# A nanobody against a pentatricopeptide repeat protein

The surface covered by the starting nanobody was a largely hydrophobic stretch of helix and loop near the target's C-terminus. The target was a chloroplastic-like pentatricopeptide repeat-containing protein from Salvia divinorum, possibly just one domain of it.

Target sequence: MANKGCLPDVVTYTVLIAALCEEGRMGEAKDMMTQMANKGCLPNSVTYNVFVQGLLKRNKTDDAILLLKEMDARGGCTLNATTILMLSEPLRREGKDSVIFDVVIKLLPKKV

Starting nanobody: EVQLVESGGGLVQAGGSLRLSCVASGILISGSFMAWYRQPPGNERDWVATILESGTKYADSVKGRFTVSRDNAKNTLYLQMNSLEPEDTATYYCWDIERDIWGQGTLVTVSS

The two are predicted to dock like this:
């Protein structure tokens, strides 16, 4: 229950990050994500999926890989189907030996 | 209806071989991002292998013993399992990652 009592809440931060991504303001989106964590409002799966998708829509694949690594290091977060679909083309391009392939495998859901 | 159906599981002695099939219906799996996972009794589901157009990747525990392949004419994903060990005992699942569709699983039991 790491996000209890934060103001703004994780949903509000996630909406703001999404809006910044839509405007192409990726640096401000990253600052917002850092700010939420510093205030004890931890990014969740939705936060990470939204930001990864925003980066991919802007062809910021290298930045998306860095965010995926952060997502993996934090733990407890997984990719949703939309993000996996958006990653399919970079995965095909980079191949089996790529860092992106390794990170994506770690972020796949483990449960049935 | 879209389905993945695994088959080919059974009881086999250690050192033996087994070939699992995952037959797709309602979709074509040609070029799809697909994987094999396995769930040992009483344990978490573990990644086994992934297939992309650009290549395949294997978990360290099965590398050199298992081979994933795809037959587009039969719309089937295969897992060839050689040099089987009791630790390979598990229910094996195929997964179409892009469509987020799982099969129902096929049980492999490896006796010592």
């Amino acid at each position: 229950m790491a996000n209890k009592g934060c103001l703004p809440d994780v949903v509000t931060y996630t909406v703001l990050i999404a809006a910044l991504c839509e405007e192409g303001r990726m640096g401000e989106a990253k600052d917002m994500m850092t700010q939420m964590a510093n205030k004890g409002c931890l990014p969740n799966s939705v936060t990470y999926n939204v930001f990864v998708q925003g980066l991919l829509k802007r062809n910021k694949t290298d930045d998306a890989i860095l965010l995926l690594k952060e997502m993996d290091a934090r733990g407890g977060c997984t990719l949703n189907a939309t993000t996996i679909l958006m990653l399919s083309e970079p995965l095909r391009r980079e191949g089996k030996d790529s860092v992106i392939f390794d990170v994506v495998i770690k972020l796949l859901p483990k449960k049935v | 209806e879209v389905q993945l159906v695994e088959s080919g599981g059974g009881l086999v002695q250690a050192g033996g071989s087994l070939r699992l099939s995952c037959v797709a219906s309602g979709i074509l799996i040609s070029g799809s991002f697909m994987a094999w996972y396995r769930q040992p009794p009483g344990n978490e589901r573990d990644w086994v292998a992934t297939i992309l157009e650009s290549g395949t990747k294997y978990a360290d525990s099965v590398k050199g013993r298992f081979t994933v392949s795809r037959d587009n004419a039969k719309n089937t994903l295969y897992l060839q399992m050689n040099s089987l060990e009791p630790e390979d005992t598990a229910t094996y699942y195929c997964w179409d990652i892009e469509r987020d569709i799982w099969g129902q699983g096929t049980l492999v039991t490896v006796s010592s």

All structures and binding outcomes here were computed, not measured. Residues are numbered sequentially along each chain, without an antibody numbering scheme. Every change was made in the binder, and each mutant was built on and compared with the current lead, initially the starting nanobody.

## 1. G31→I + F33→A

In CDR1, G31 grazed target R92, while F33 rested against target L91 and F101. When introduced into this binder, the pair was predicted to impair binding severely, and it was discarded. No reliable pose emerged. Removing the ring may have emptied a hydrophobic contact, though added bulk at 31 could also have mattered.

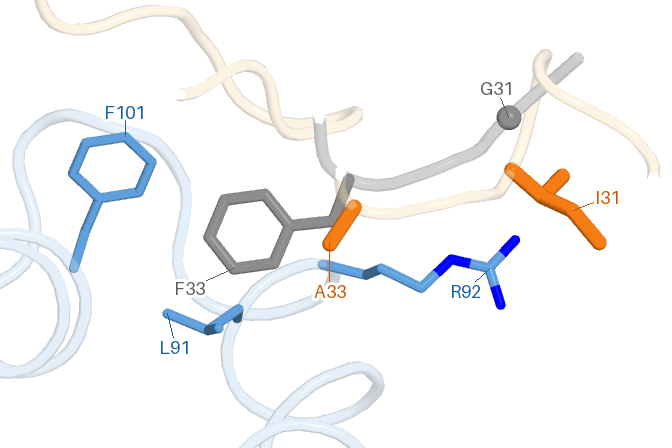
F33→A and G31→I near target L91, R92 and F101, with old side chains gray, new ones orange and target residues blue. Throughout, dashed lines are the polar contacts of just the one model drawn; only those that persist from model to model count as bonds in the text.

## 2. L52→V + E98→Q

L52 in CDR2 touched target F101; E98 in CDR3 lay against target L85 and formed a salt bridge with R92. For the complex, this variant was computed to be affinity-reducing, so the lead stood. Its pose was uncertain. Valine's shorter reach and glutamine's lack of charge were both plausible causes.

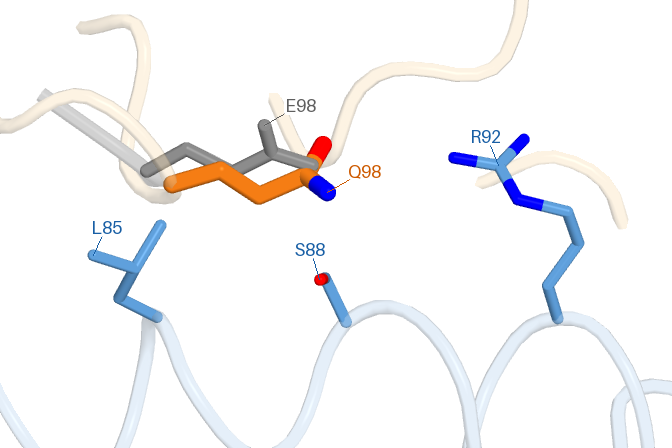
E98→Q beside target L85, S88 and R92.

## 3. E98→F

Here the glutamate that met target L85 and R92 was replaced alone. Predicted recognition of the target was poorer, and the change was dropped. Again the binder could not be placed reliably. Since glutamine and phenylalanine both lack the carboxylate, a preference for an acid here was a reasonable inference.

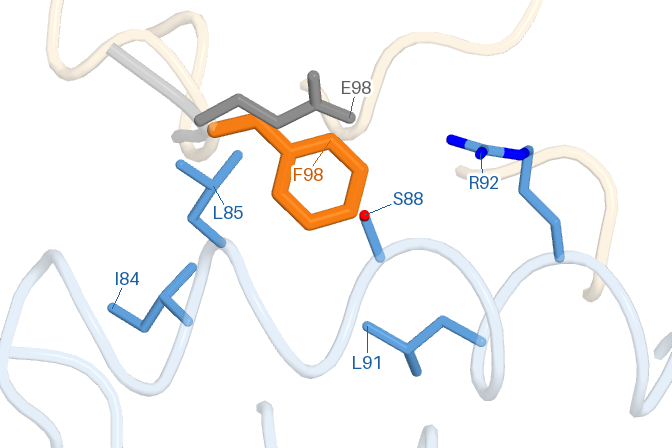
E98→F among target I84, L85, S88, L91 and R92.

## 4. E53→D + G55→R

In CDR2, E53 only brushed target R92, and G55 had no consistent contact. Together, the changes were predicted to improve binding, and this mutant became the current lead. D53 formed a salt bridge with target R92, and R55 lay against F101, as arginine's long, flat-tipped side chain often does with aromatic rings. In the framework, E44 and D46 engaged target K111, and R45 gained a backbone hydrogen bond with V112. Either change could have driven the gain.

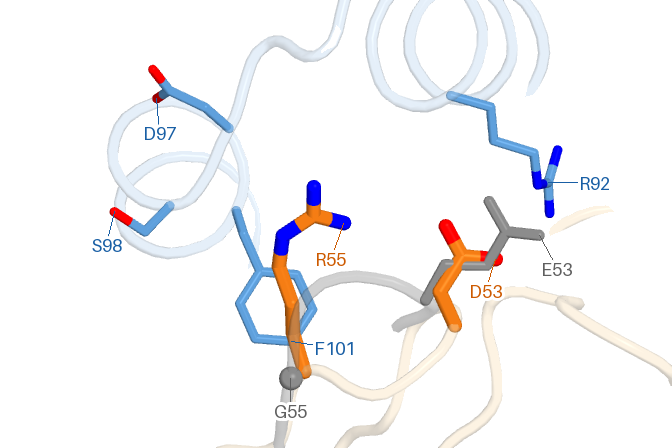
G55→R and E53→D near target R92, S98 and F101, with the old binder laid onto the new pose.

## 5. D100→Y

D100 in CDR3 made only glancing contact with target A81. In the modelled complex, the variant was affinity-neutral and was not adopted. Tyrosine did settle against A81, but covering so small a side chain apparently added little.

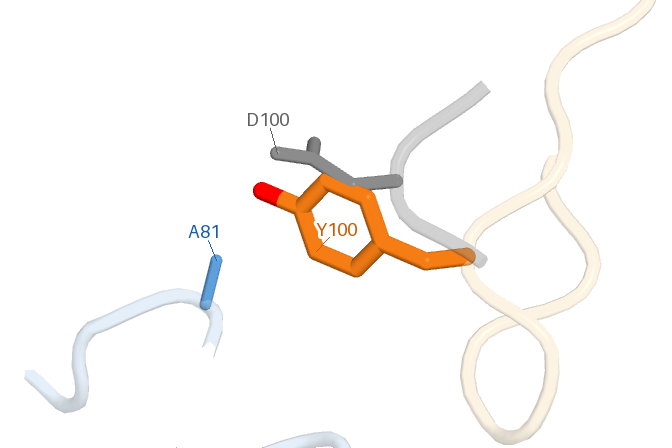
D100→Y beside target A81.

## 6. S32→G + M34→V

In CDR1, S32 skimmed target R92, and M34 had no lasting contact. Predicted recognition was better, and both changes entered the lead. Their own contacts were unchanged and did not explain the result. Binder R55 gained a salt bridge with target E94, so an indirect adjustment of the loops was possible.

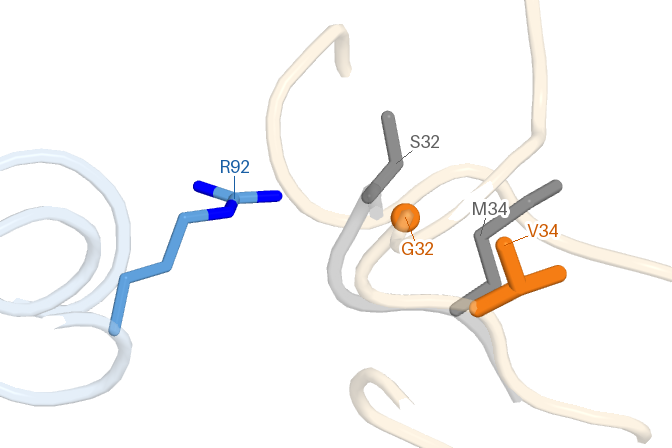
S32→G and M34→V, shown with target R92.

## 7. L52→I + R55→G

L52 sat against target L91 and F101. R55 also touched F101, paired with E94 and hydrogen-bonded to the target backbone at L91 and G95. The changes were predicted to impair binding greatly and were rejected. I52 kept leucine's partners and added R92, whereas G55 retained only a faint contact with F101. Losing arginine's network was the likelier cause, though it was not isolated.

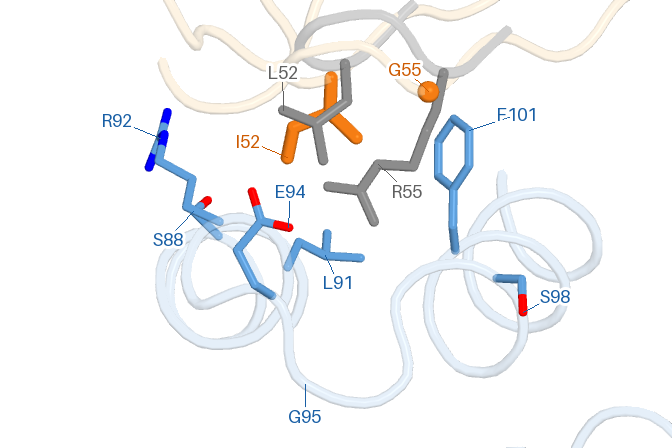
R55→G and L52→I near target L91, R92, E94, G95 and F101.

## 8. L52→F

The leucine touching target L91 and F101 was now changed alone. This variant was computed to be affinity-enhancing and took over as lead. F52 reached target S88 and R92 as well as L91 and F101. Binder F33, T50 and W95 gained contacts with target F101, L108 and P109, respectively, although R55 lost its salt bridge. The broad ring probably filled this site better than a branched aliphatic side chain.

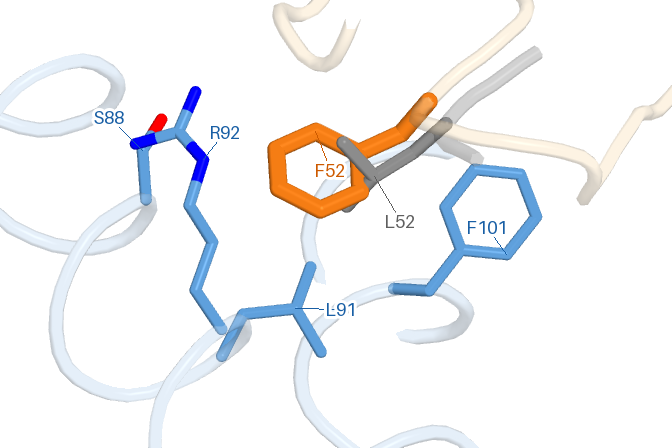
L52→F among target S88, L91, R92 and F101.

## 9. R55→G + D100→S

In the current lead, R55 leaned on target F101, and D100 hardly reached A81. Predicted recognition was poorer, so neither change was kept. S100 remained as marginal as the aspartate, while G55 merely brushed target K96 and F101. Lost packing at 55 was the more plausible explanation.

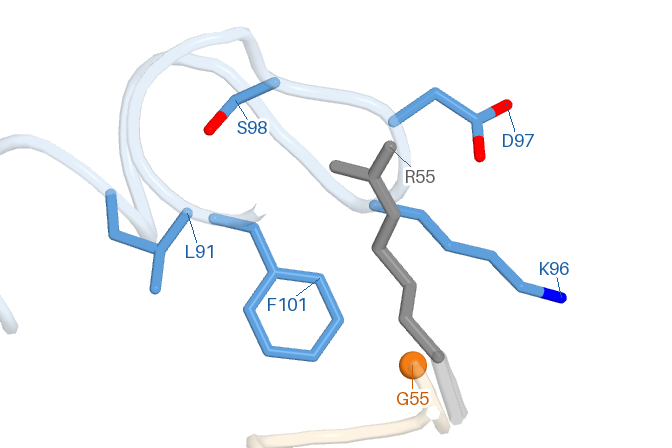
R55→G near target K96, S98 and F101.

## 10. G31→Q + T50→N

G31 made a backbone hydrogen bond to target R92, and T50 in CDR2 contacted target I105 and L108. The pair was predicted to impair binding and was set aside. Q31 lost the hydrogen bond, and N50 kept only I105. Asparagine's polar amide may have suited these hydrophobic partners poorly, but either loss could have counted. The salt bridge from binder R55 to target E94 returned without rescuing the mutant.

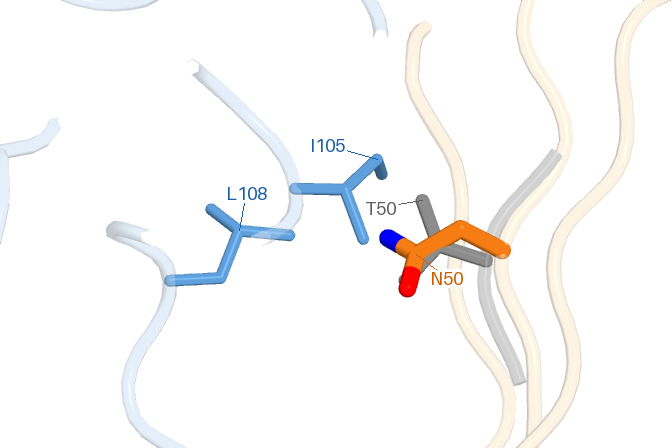
T50→N beside target I105 and L108.

## 11. L28→S + R55→I

L28 in CDR1 had no persistent contact, while R55 lay on target F101. In the modelled complex, the variant was affinity-reducing, and the lead remained. S28 made no steady contact either, and I55 still touched F101, so the contacts left the decline unexplained. Arginine's charge or an internal role for L28 may have mattered.

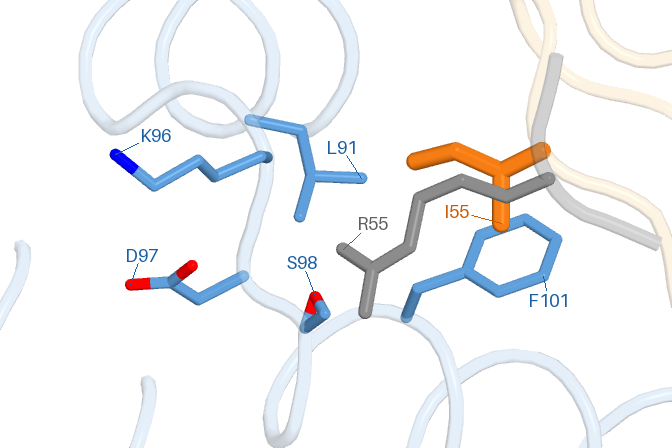
R55→I near target L91, K96 and F101.

## 12. T50→Y + F52→L

T50 touched target I105 and L108, and F52 spanned target S88, L91, R92 and F101. Predicted recognition was essentially intact, and the lead was retained. Y50 kept threonine's partners, L52 gave up S88 and R92, and neighboring contacts shifted. Because leucine had been inferior at 52, tyrosine at 50 may have offset its return.

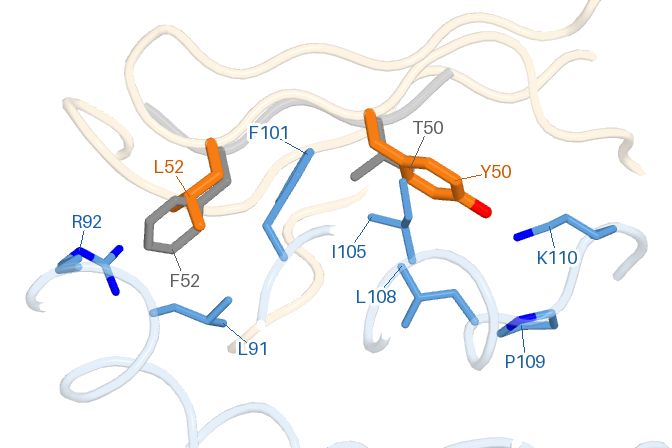
F52→L and T50→Y near target L91, F101, I105 and L108.

## 13. G31→E + R55→V

G31 hydrogen-bonded through the backbone to target R92, and R55 rested on F101. Introducing the pair was predicted to weaken binding sharply, and it was abandoned. E31 preserved the hydrogen bond, and V55 contacted target K96 and F101. These contacts did not account for so large a drop; the loops may have depended on glycine's flexibility or arginine's reach.

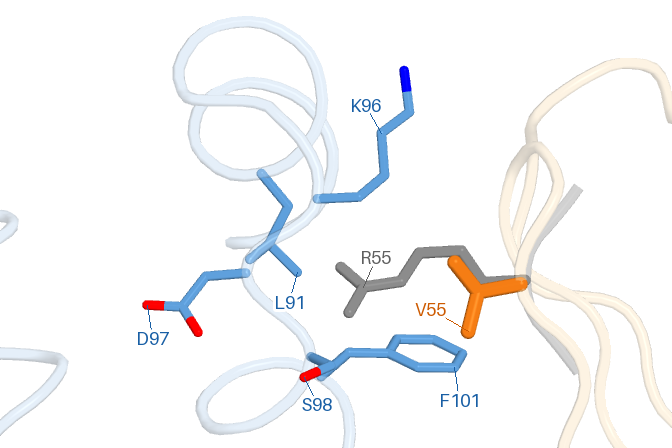
R55→V near target L91, K96 and F101.

## 14. G31→K + K57→L

G31 had its backbone bond to target R92, while K57 in CDR2 lay across target F101 and I105. The variant was computed to be strongly affinity-reducing and was not kept. K31 retained the bond, but L57 touched only I105. Binder F33, T50 and F52 lost target F101, L108 and S88, respectively, despite some gains elsewhere. Lysine at 31 may have been repelled by R92, or the shorter residue at 57 may have unsettled the packing.

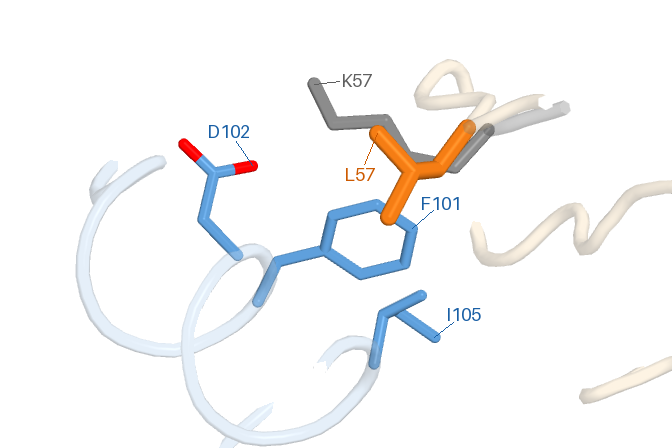
K57→L near target F101, D102 and I105.

## 15. T50→W + I97→L

T50 contacted target I105 and L108, and I97 in CDR3 contacted target I84 and L108. Predicted recognition was better, making this mutant the current lead. W50 extended to target K110, while L97 kept isoleucine's partners. Binder F33 and W95 gained target L108 and V112, and R55 paired with E94 again, though W47 lost I105 and K57 lost F101. The large indole plausibly covered more hydrophobic surface, but its contribution was not separated from that of L97.

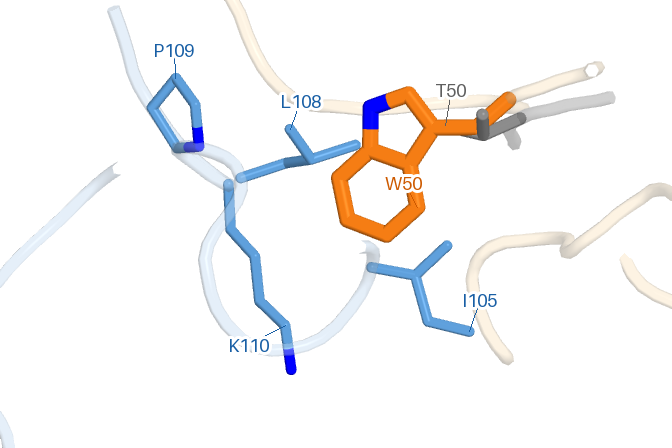
T50→W beside target I105, L108, P109 and K110.

## 16. F33→Y + R55→A

F33 nestled among target I84, L91, F101, V104 and L108. R55 touched target F101, paired with E94 and bonded to the backbone of L91 and G95. The changes were predicted to impair binding severely and were discarded. Y33 lost F101 and L108; A55 touched K96 and F101 but made none of arginine's polar bonds. Both a hydroxyl in a nonpolar site and the missing bonds could have been costly.

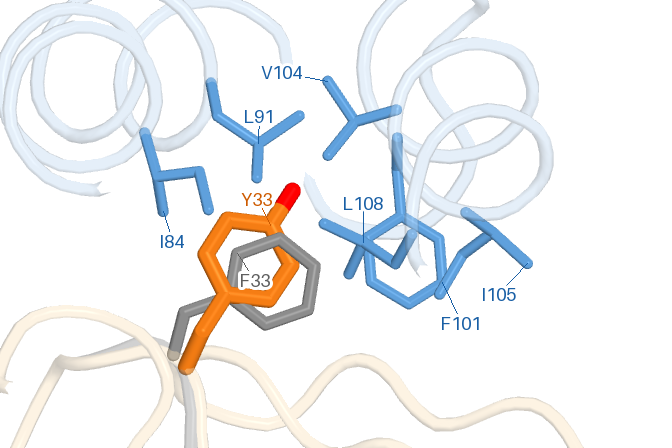
F33→Y among target I84, L91, F101, V104 and L108.

## 17. F33→Y + D53→F

F33 occupied the same hydrophobic cluster, while D53 by now only grazed target R92. For the complex, the variant was predicted to be strongly affinity-reducing, leaving the lead unchanged. Y33 again lost target L108, and F53 settled on R92 as binder F52 lost hold of it. The recurring loss cast suspicion on tyrosine, although competition between the neighboring rings at 52 and 53 was also possible.

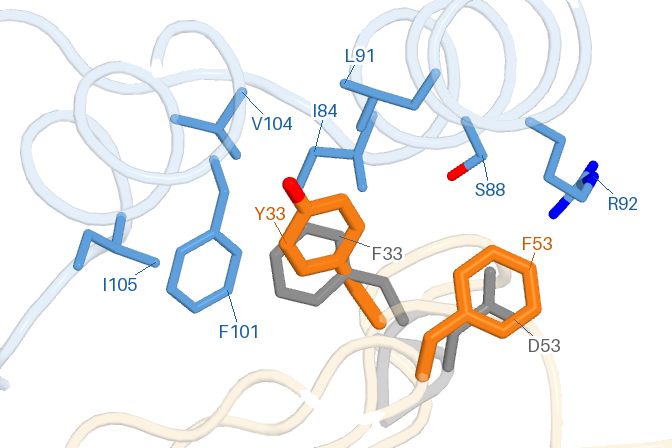
F33→Y and D53→F near target I84, L91, R92, F101 and V104.

## What the target wants from a binder

The best design was mutant 15, carrying S32→G + M34→V + T50→W + L52→F + E53→D + G55→R + I97→L. It had a confidently modelled interface and was predicted to bind far better than the starting nanobody.

Final nanobody: EVQLVESGGGLVQAGGSLRLSCVASGILISGGFVAWYRQPPGNERDWVAWIFDSRTKYADSVKGRFTVSRDNAKNTLYLQMNSLEPEDTATYYCWDLERDIWGQGTLVTVSS

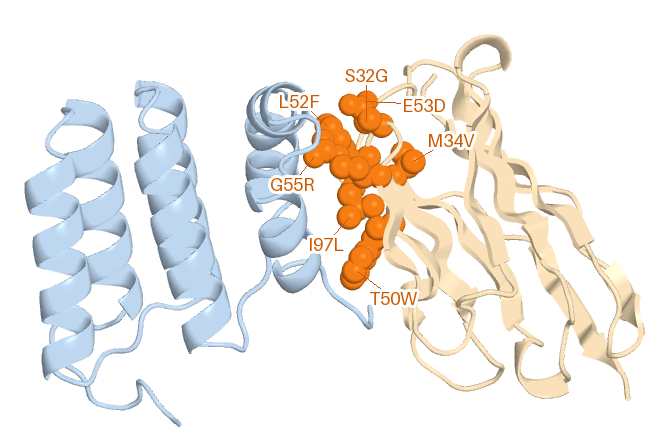
The whole final complex, with the target pale blue, the binder pale orange and side chains that differ from the start as orange spheres.

The predictions favored large nonpolar side chains over the target's hydrophobic face. Binder F33 sat among target I84, L91, F101, V104 and L108; F52 covered S88, L91, R92 and F101; and W50 reached I105, L108 and K110. L97 added packing against target I84 and L108. Of these, only F52 was shown to help on its own.

Around that core, the predictions favored a long, basic arginine at binder position 55, able to reach target E94, F101 and the nearby backbone. They also favored keeping K57 against target I105, a flexible glycine at 31 beside R92, and glutamate at 98, which ended up hydrogen-bonded to S88. The target's tail, P109 to V112, was held by W95 and the framework, including a salt bridge from binder D46 to target K111.

The substitutions to avoid were alanine or tyrosine at binder position 33, asparagine at 50, small or aliphatic residues at 55, added bulk at 31 and loss of the acid at 98. Most of these warnings rested on paired changes, so they remained inferences from the predictions.